The surface covered by the binder, on a lipocalin/cytosolic fatty-acid binding domain-containing protein from leotiomyceta, comprised one face of a helix, the strands beside it and several surrounding loops. It mixed aliphatic and aromatic side chains with aspartates and a few lysines.

Target sequence: MRPFSVVSLLVATTAAKKAIPSLWDSQCFYPQGDPGFELDSYLGRWYQVAGTIAPFTADCKCIFAEYELNDNGTVQVNNTCQAGNKPVSILGTATPADPEYGPAGVFRVQFPRGGPPDCPGPNYIVQDYSVEFALVQSNNFTTLFILSRQQHPEEKLIDVLRDSAVTIRGLSTVL

Starting nanobody sequence: QVQLVESGGGLVQPGRSLRLSCAASGYTGNFLLMAWYRQAPGKQRELVASIALGGKTLYADSVKGRFTISRDNGKNTVYLQMNSLKPEDTAVYYCNVFGKDYWGQGTQVTVSS

Folding the sequences together gives this model.
Amino acid sequence: MRPFSVVSLLVATTAAKKAIPSLWDSQCFYPQGDPGFELDSYLGRWYQVAGTIAPFTADCKCIFAEYELNDNGTVQVNNTCQAGNKPVSILGTATPADPEYGPAGVFRVQFPRGGPPDCPGPNYIVQDYSVEFALVQSNNFTTLFILSRQQHPEEKLIDVLRDSAVTIRGLSTVL
Amino acid sequence: QVQLVESGGGLVQPGRSLRLSCAASGYTGNFLLMAWYRQAPGKQRELVASIALGGKTLYADSVKGRFTISRDNGKNTVYLQMNSLKPEDTAVYYCNVFGKDYWGQGTQVTVSS
């Protein structure tokens, strides 16, 4: 008597949730970006309302970022952070990643004092966004930000978005 | 590209129940947040309920305890179970994903006393 395959039981459980796709480029894993991303709608100011502290802002609580399109197709990144008692602005550039990493919403952000990159691909991936909120994740899923057009959005909505972000991060692990 | 199709509306007496469904197509990823909105004649569209990918929910105060939102991520479908319906629940109901500008025709719910 042949035991019934565990594969059949696993197929039944996979109907409940989808794995989050990720890209492997031989060195790093990358989240999939929002296929509906449109840069014009993303420009302007965003406030960080949840997430991890990125290494380039480890001593600086980031208050907001401003994104403006440069003439050469890159994006100016102007991060304003609170360092001790005073705000500081840190200027950087977001360069669209090679098309193999995604059609849009996938960037390499660089700052003048940033160290060498850990990965050959993008470090800023817009996974989903709306007129009010955005979810951004890095290569290897090491950082995640919830961004808002408002500095103080409704807390109950933030709680729901955090649940989605935690769920995506858990689903993004390579097993 | 993304299409949302609402169904399950109708005319019911107060105190009865309806179950709404919304099927999303044209997107193979996961929706971070799916929601139901409603709009009564002469009023602004309002959030009724939302559900996160992990299942956490948010309800408008006017529907708490009566409405239950749920989702089937494998089918990209969101449901709204509406119990103990009241005349003030009369509206066109729309589903939406993460506040994006993808709206269907909606489904009419009429609660008539």
């Amino acid at each position: 008597m042949r035991p019934f395959s565990v594969v059949s039981l696993l197929v039944a459980t996979t109907a409940a949730k989808k794995a989050i796709p990720s890209l492997w480029d031989s060195q790093c894993f990358y989240p999939q970006g929002d296929p509906g991303f449109e840069l014009d709608s993303y420009l302007g100011r965003w406030y960080q309302v949840a997430g991890t502290i990125a290494p380039f802002t480890a001593d600086c609580k980031c208050i907001f970022a401003e994104y403006e399109l440069n003439d050469n197709g890159t994006v100016q990144v102007n991060n304003t952070c609170q360092a001790g008692n005073k705000p500081v602005s840190i200027l950087g550039t977001a360069t669209p990643a090679d098309p193999e990493y995604g059609p849009a919403g996938v960037f390499r952000v660089q700052f003048p004092r940033g160290g060498p990159p850990d990965c050959p691909g993008p470090n800023y991936i817009v996974q989903d966004y709306s007129v009010e909120f955005a979810l951004v994740q890095s290569n290897n899923f090491t950082t995640l930000f919830i961004l808002s057009r408002q500095q103080h959005p409704e807390e109950k909505l933030i709680d729901v978005l955090r649940d989605s972000a935690v769920t995506i991060r858990g689903l993004s692990t390579v097993l | 590209q993304v299409q949302l199709v609402e169904s399950g509306g109708g005319l019911v007496q107060p105190g009865r129940s309806l179950r709404l469904s919304c099927a999303a197509s044209g997107y193979t990823g996961n929706f971070l947040l799916m929601a139901w909105y409603r709009q009564a004649p002469g009023k602004q569209r309002e959030l009724v309920a939302s559900i996160a990918l992990g299942g956490k929910t948010l309800y408008a105060d006017s529907v708490k305890g009566r409405f239950t939102i749920s989702r089937d991520n494998g089918k990209n479908t969101v449901y709204l179970q509406m119990n103990s319906l009241k005349p003030e629940d009369t509206a066109v109901y729309y589903c939406n994903v993460f506040g994006k500008d993808y709206w269907g025709q909606g489904t009419q719910v009429t609660v008539s006393s």

Residues are numbered sequentially along each chain, without an antibody numbering scheme. All structures were computed, and the effect of each change was inferred from those predictions rather than measured. Each variant was made from, and compared with, the best design so far.

## Variant 1: CDR2 and CDR3

The combination of A52L, L53V, G54Y and K100M ranked worse than the starting design. Originally, binder residues 52 to 54 lay along the target helix, while Lys100 formed salt bridges with target Asp34 and Asp128 and a hydrogen bond to the Tyr129 backbone. Methionine cannot supply that charge, but the variant was not placed reliably, and no single substitution could be blamed.

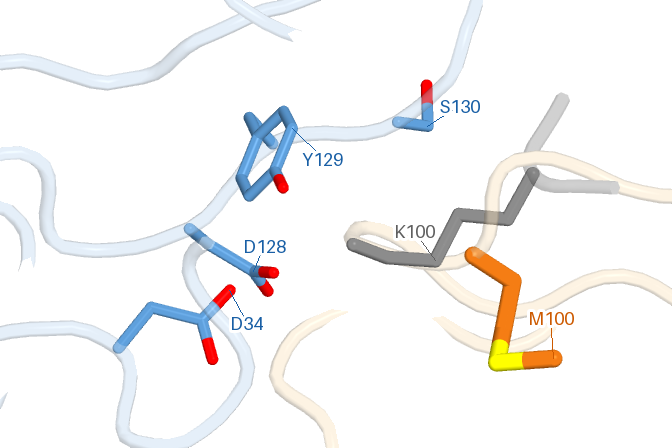
K100M beside target Asp34, Asp128 and Tyr129, with the old side chain gray, the new one orange and target residues blue. Dashes in these pictures mark polar contacts in a single prediction; a bond that most other predictions lack is treated as absent in the text.

## Variant 2: all three loops

Y27W, G55N, K56N and K100R gave a poorer predicted binder. Binder Tyr27 had rested on target Pro35, and binder Lys56 against target Asp159 and Asp163. Arginine preserved the positive charge at position 100, but with the variant's pose uncertain, the contacts offered no explanation.

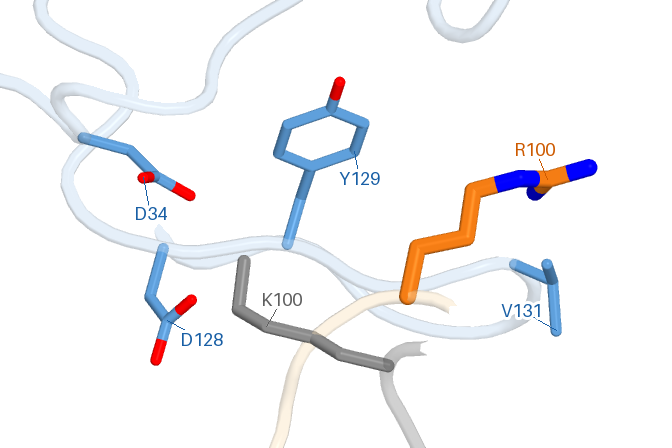
K100R, overlaid on the earlier pose, near target Asp34, Asp128 and Tyr129.

## Variant 3: neighbours in CDR3

With G99M and K100I, the design ranked worse. Binder Gly99 had only grazed target Ser130 and Val131, and no dependable new contacts emerged. Removing the lysine from between two target aspartates was a plausible cost, although the bulk added at position 99 may also have mattered.

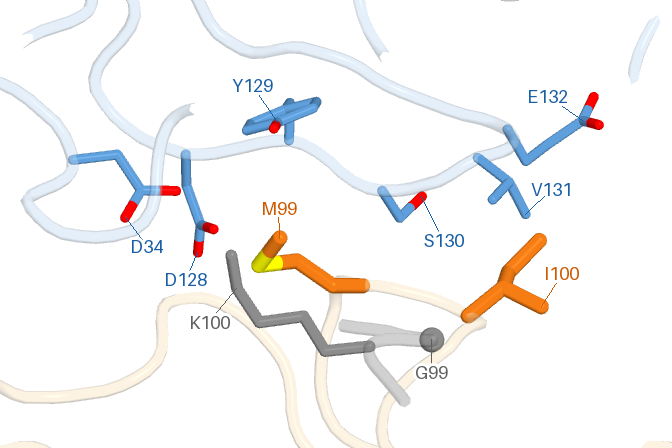
G99M and K100I with target Asp34 and Asp128 through Glu132.

## Variant 4: a CDR2 glycine

G54R alone made a poorer predicted binder. The backbone of binder Gly54 had hydrogen-bonded to target Asp163. Although arginine might seem a natural partner for that carboxylate, the variant had no convincing pose. The turn may have depended on glycine's small size or backbone freedom.

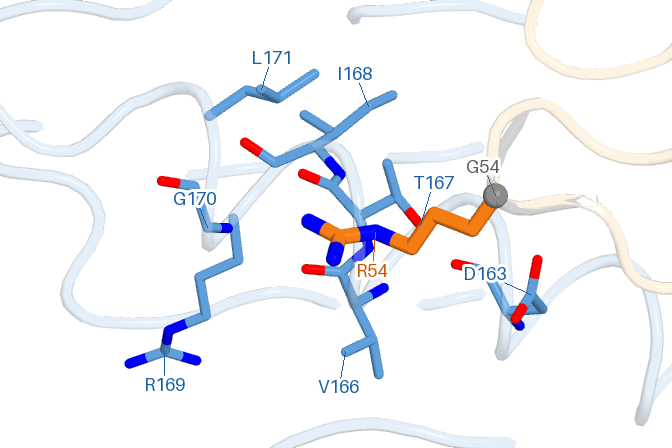
G54R, overlaid on the earlier pose, near target Asp163, Val166 and Thr167.

## Variant 5: two CDR1 positions

T28K with F31Y ranked better, and both were carried forward. Binder Phe31 had lacked a steady partner, whereas Tyr31 lay against target Ile20, Gln127 and Ile168 and made a backbone hydrogen bond to Ser164. Binder position 28 lost its backbone bond to target Lys18 and merely brushed Pro35. The contacts pointed toward the tyrosine, but neither substitution was tested alone.

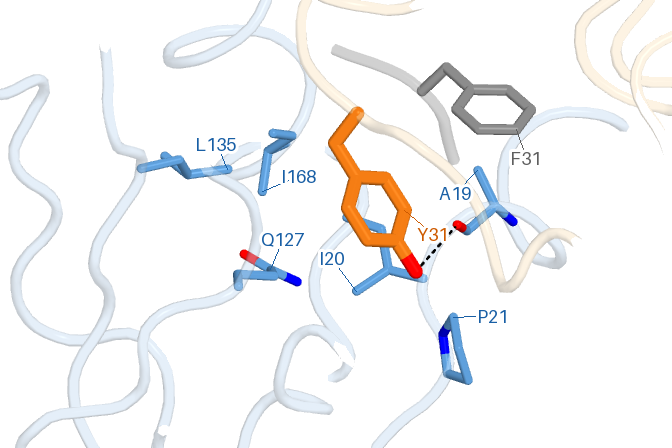
F31Y, with the old binder overlaid on the new pose, near target Ile20, Gln127 and Ile168.

## Variant 6: a CDR1 leucine

L32A produced a far better predicted binder and became the best design so far. Binder Leu32 had touched target Asp128, Leu135 and Leu161; alanine kept only the backbone hydrogen bond to Ser164. Lost packing does not itself explain a gain. Possibly the leucine had crowded the junction of strand and helix, or shielded the aspartate from water without offering it a polar partner.

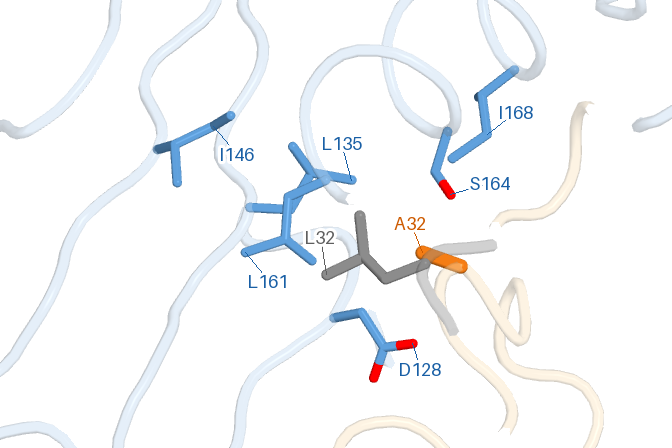
L32A among target Asp128, Leu135, Leu161 and Ser164.

## Variant 7: two alanines

A32N and A52W together ranked far worse. Binder Ala32 had bonded through its backbone to target Ser164, and binder Ala52 had fitted against target Val160, Asp163 and Ser164. The variant could not be positioned with confidence. An indole was probably hard to accommodate so near the helix, though the asparagine may have contributed.

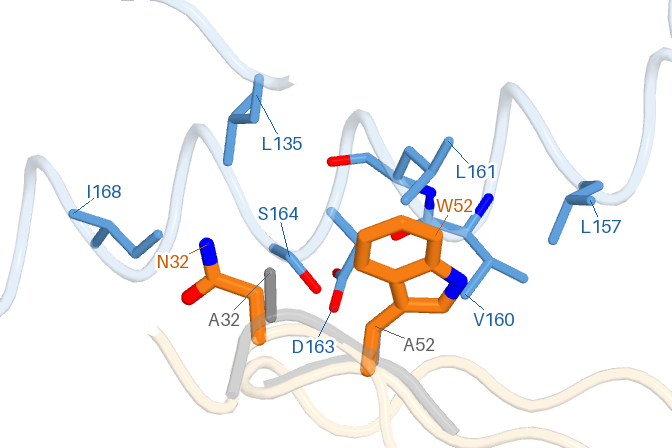
A52W and A32N, overlaid on the earlier pose, near target Val160, Asp163 and Ser164.

## Variant 8: two hydroxyl groups

The pair A32S and K56T ranked better and was retained. Binder Ser32 added a hydrogen bond to target Asp128 while keeping its backbone bond to Ser164. Where binder Lys56 had simply leaned on the helix, Thr56 made both side-chain and backbone hydrogen bonds to target Asp163. Binder Tyr27 also gained a bond to target Asp128. Short hydroxyl side chains appeared to suit both carboxylates, although their separate contributions were unknown.

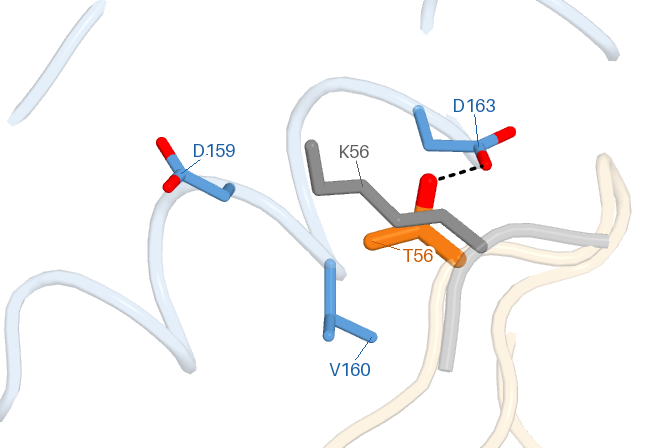
K56T beside target Asp159, Val160 and Asp163.

## Variant 9: positions 28 and 98

K28R with F98D was a far poorer predicted binder. Binder Lys28 had touched target Pro35, and binder Phe98 had spread across target residues 128 to 130, Phe133, Leu135 and Leu161. No reliable pose remained. A carboxylate would plausibly be unwelcome beside these hydrophobic groups and target Asp128, but its effect was not isolated.

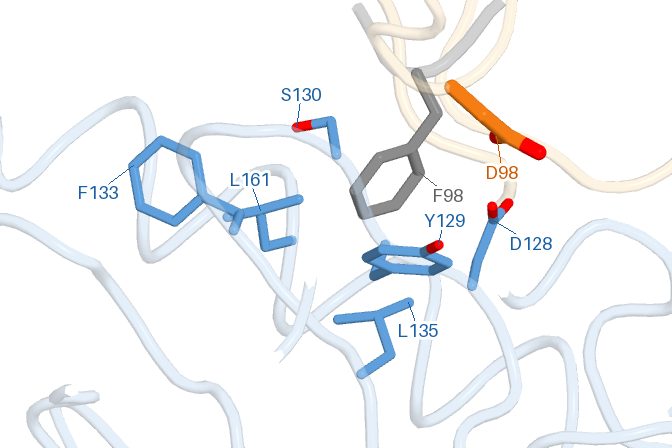
F98D, overlaid on the earlier pose, near target Asp128, Phe133 and Leu135.

## Variant 10: four polar substitutions

G29D, A52S, G55T and F98S yielded a better predicted binder, and all four were kept. Binder Asp29 formed a salt bridge with target Lys18, where glycine had only skimmed Pro35. Binder Ser52 added a hydrogen bond to target Asp163, and binder Thr55 preserved a backbone bond to the same residue.

Binder Ser98 gave up most of the phenyl ring's packing, still touching target Phe133 and now hydrogen-bonding to Asp128. Meanwhile, binder Tyr27 exchanged its bond to that aspartate for contact with target Pro35 and Gly36. Collectively, the new polar pairings seemed to outweigh the lost contacts.

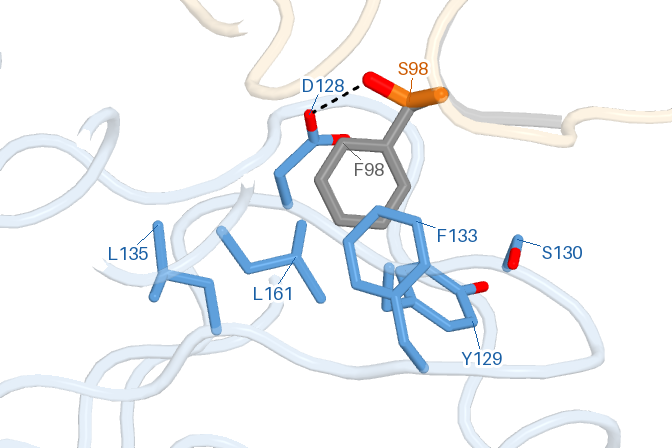
F98S among target Asp128, Ser130, Phe133 and Leu135.

## Variant 11: positions 56 and 98

The reversions T56K and S98F ranked worse. Binder Phe98 recovered broad packing and a backbone bond to target Ser130, but the hydroxyl bonds to target Asp128 and Asp163 disappeared. So did the backbone bonds from binder positions 55 and 56, although Gly54 regained one. Wider contact apparently did not compensate for fewer hydrogen bonds to the aspartates.

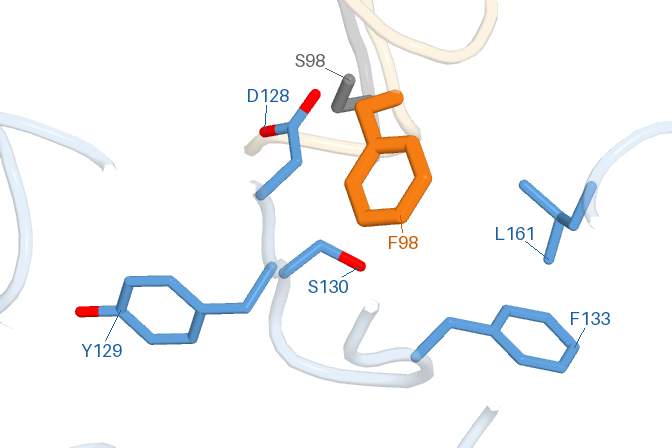
S98F beside target Asp128, Ser130, Phe133 and Leu161.

## Variant 12: reversions at 28 and 98

Combining K28T with S98F gave a far poorer predicted binder. Binder Lys28 had by now settled against target Asp34 and Asp128, hydrogen-bonding to the Gln127 backbone; threonine found no lasting contact. Binder Phe98 again traded the hydroxyl bond for packing, and binder Ser32 lost its backbone bond to target Asp128. The steeper fall than in variant 11, which shared S98F, suggested that lysine's reach and charge mattered at position 28.

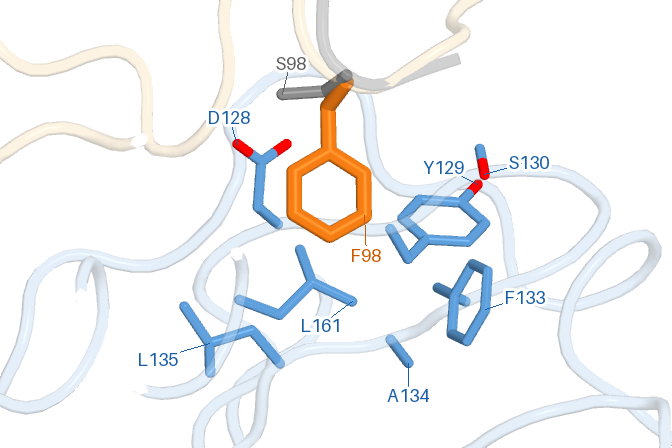
S98F with target Asp128, Tyr129, Phe133 and Leu135.

## Variant 13: positions 27 and 53

Y27H and L53S ranked far worse. Binder Leu53 had covered target Ser164, Thr167 and Ile168, whereas serine retained just the backbone bond to Ser164. Binder His27 scarcely reached target Pro35, on which tyrosine had rested, and the pose shifted. Nonpolar contact at one or both sites probably helped hold the binder's orientation.

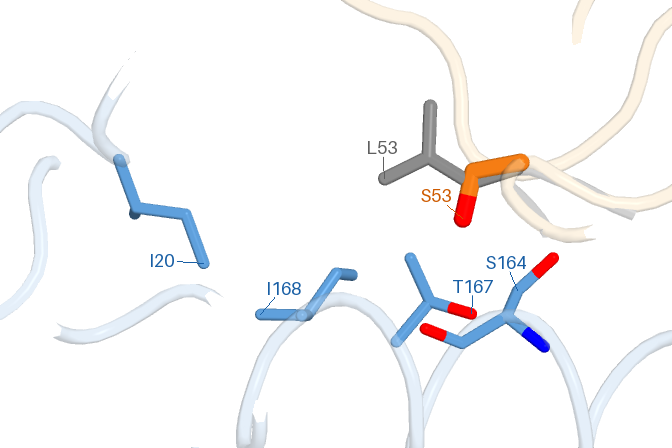
L53S near target Ile20, Ser164, Thr167 and Ile168.

## Variant 14: positions 29 and 98

A poorer predicted binder resulted from D29R and S98H. Binder Arg29 lost the salt bridge to target Lys18 and found no steady replacement. Binder His98 still hydrogen-bonded to target Asp128, and binder Lys28 gained salt bridges to target Asp34 and Asp128 while losing its bond to Gln127. Charge reversal near the target lysine was a likely cost, though histidine also lost contact with target Phe133.

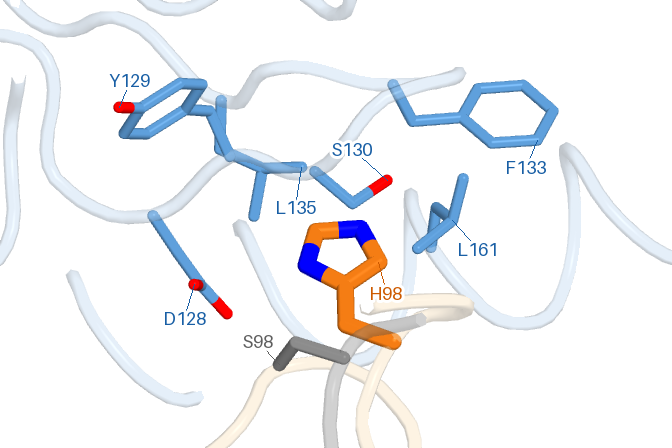
S98H beside target Asp128, Tyr129, Ser130 and Phe133.

## Variant 15: two carboxylates in CDR2

G54E with L58D ranked worse. Binder Glu54 formed a salt bridge with target Lys17 and a hydrogen bond to Thr167, which glycine had hardly touched. Binder Asp58 lay against target Lys156, as leucine had. These contacts did not readily explain the decline; losing glycine's flexibility or placing an acid against target Asp163 may have offset the gains.

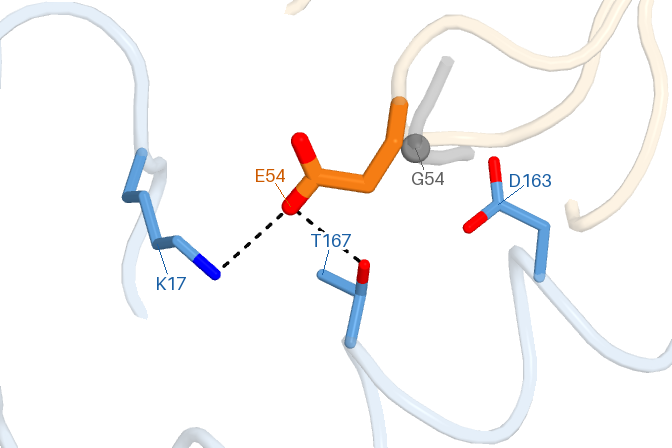
G54E with target Lys17, Asp163 and Thr167.

## Variant 16: positions 31 and 33

Y31I and L33R made a far poorer predicted binder. By this stage binder Tyr31 only grazed target Asp128, while binder Leu33 rested on target Val160. The new pose was too uncertain to interpret. Arginine may have disrupted the aliphatic contact, or the branched isoleucine may have reshaped the loop.

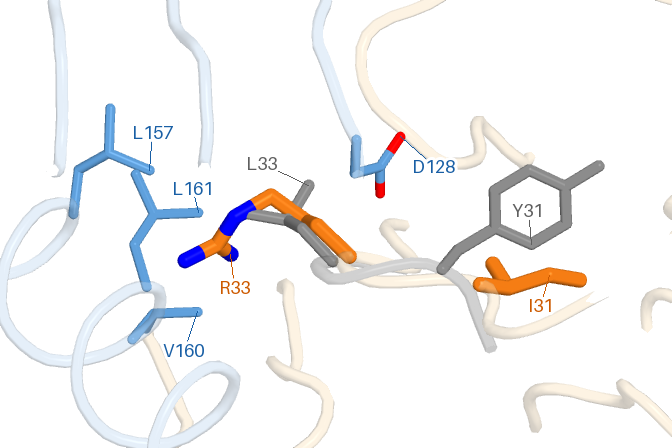
L33R and Y31I, overlaid on the earlier pose, near target Asp128, Val160 and Leu161.

## Variant 17: side-chain size in CDR2

L53W and T56G ranked worse. Binder Trp53 kept leucine's contacts and extended to target Ile20 and Leu171. Binder Gly56 retained a backbone bond to target Asp163 but lost threonine's hydroxyl bond and helix packing. That loss may have outweighed the added aromatic surface, although tryptophan was never tested alone.

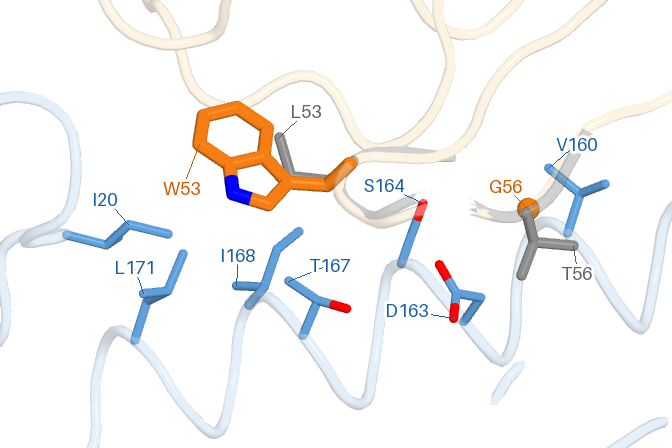
L53W and T56G near target Ile20, Asp163, Ile168 and Leu171.

## What the target favored

The best design overall was variant 10, which ranked far better than the start and carried T28K, G29D, F31Y, L32S, A52S, G55T, K56T and F98S.

Final sequence: QVQLVESGGGLVQPGRSLRLSCAASGYKDNYSLMAWYRQAPGKQRELVASISLGTTTLYADSVKGRFTISRDNGKNTVYLQMNSLKPEDTAVYYCNVSGKDYWGQGTQVTVSS

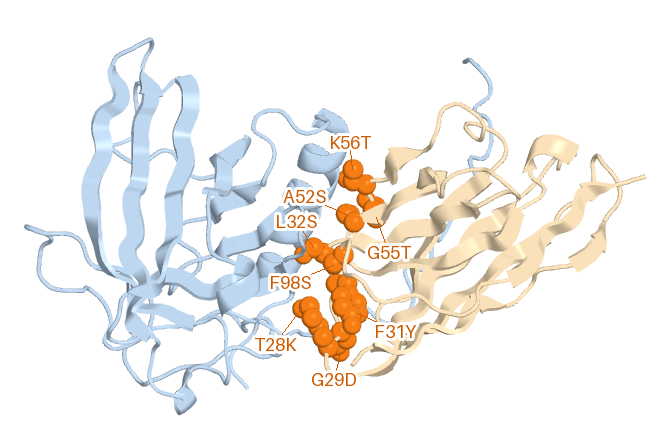
The final complex, with the target pale blue, the binder pale orange and side chains differing from the start as orange spheres.

The predictions favored small hydrogen-bonding side chains around two target aspartates: binder Ser32 and Ser98 at Asp128, and binder Ser52 and Thr56 at Asp163. Shrinking residue 32 was the only gain traced to a single substitution. The preferred design also matched charges, with binder Lys28 and Lys100 near target Asp34 and Asp128, and binder Asp29 opposite target Lys18. Nonpolar contact came from binder Tyr27, Leu33 and Leu53, on target Pro35, Val160 and Ile168 respectively.

The predictions disfavored leucine at binder position 32 and every tested replacement of Gly54. Variants with bulk at 52, a charge at 33, an acid at 98, serine at 53 or a replacement for Lys100 also ranked worse, although these changes always came with others. On this surface, well-placed polar partners generally seemed to count for more than additional packing.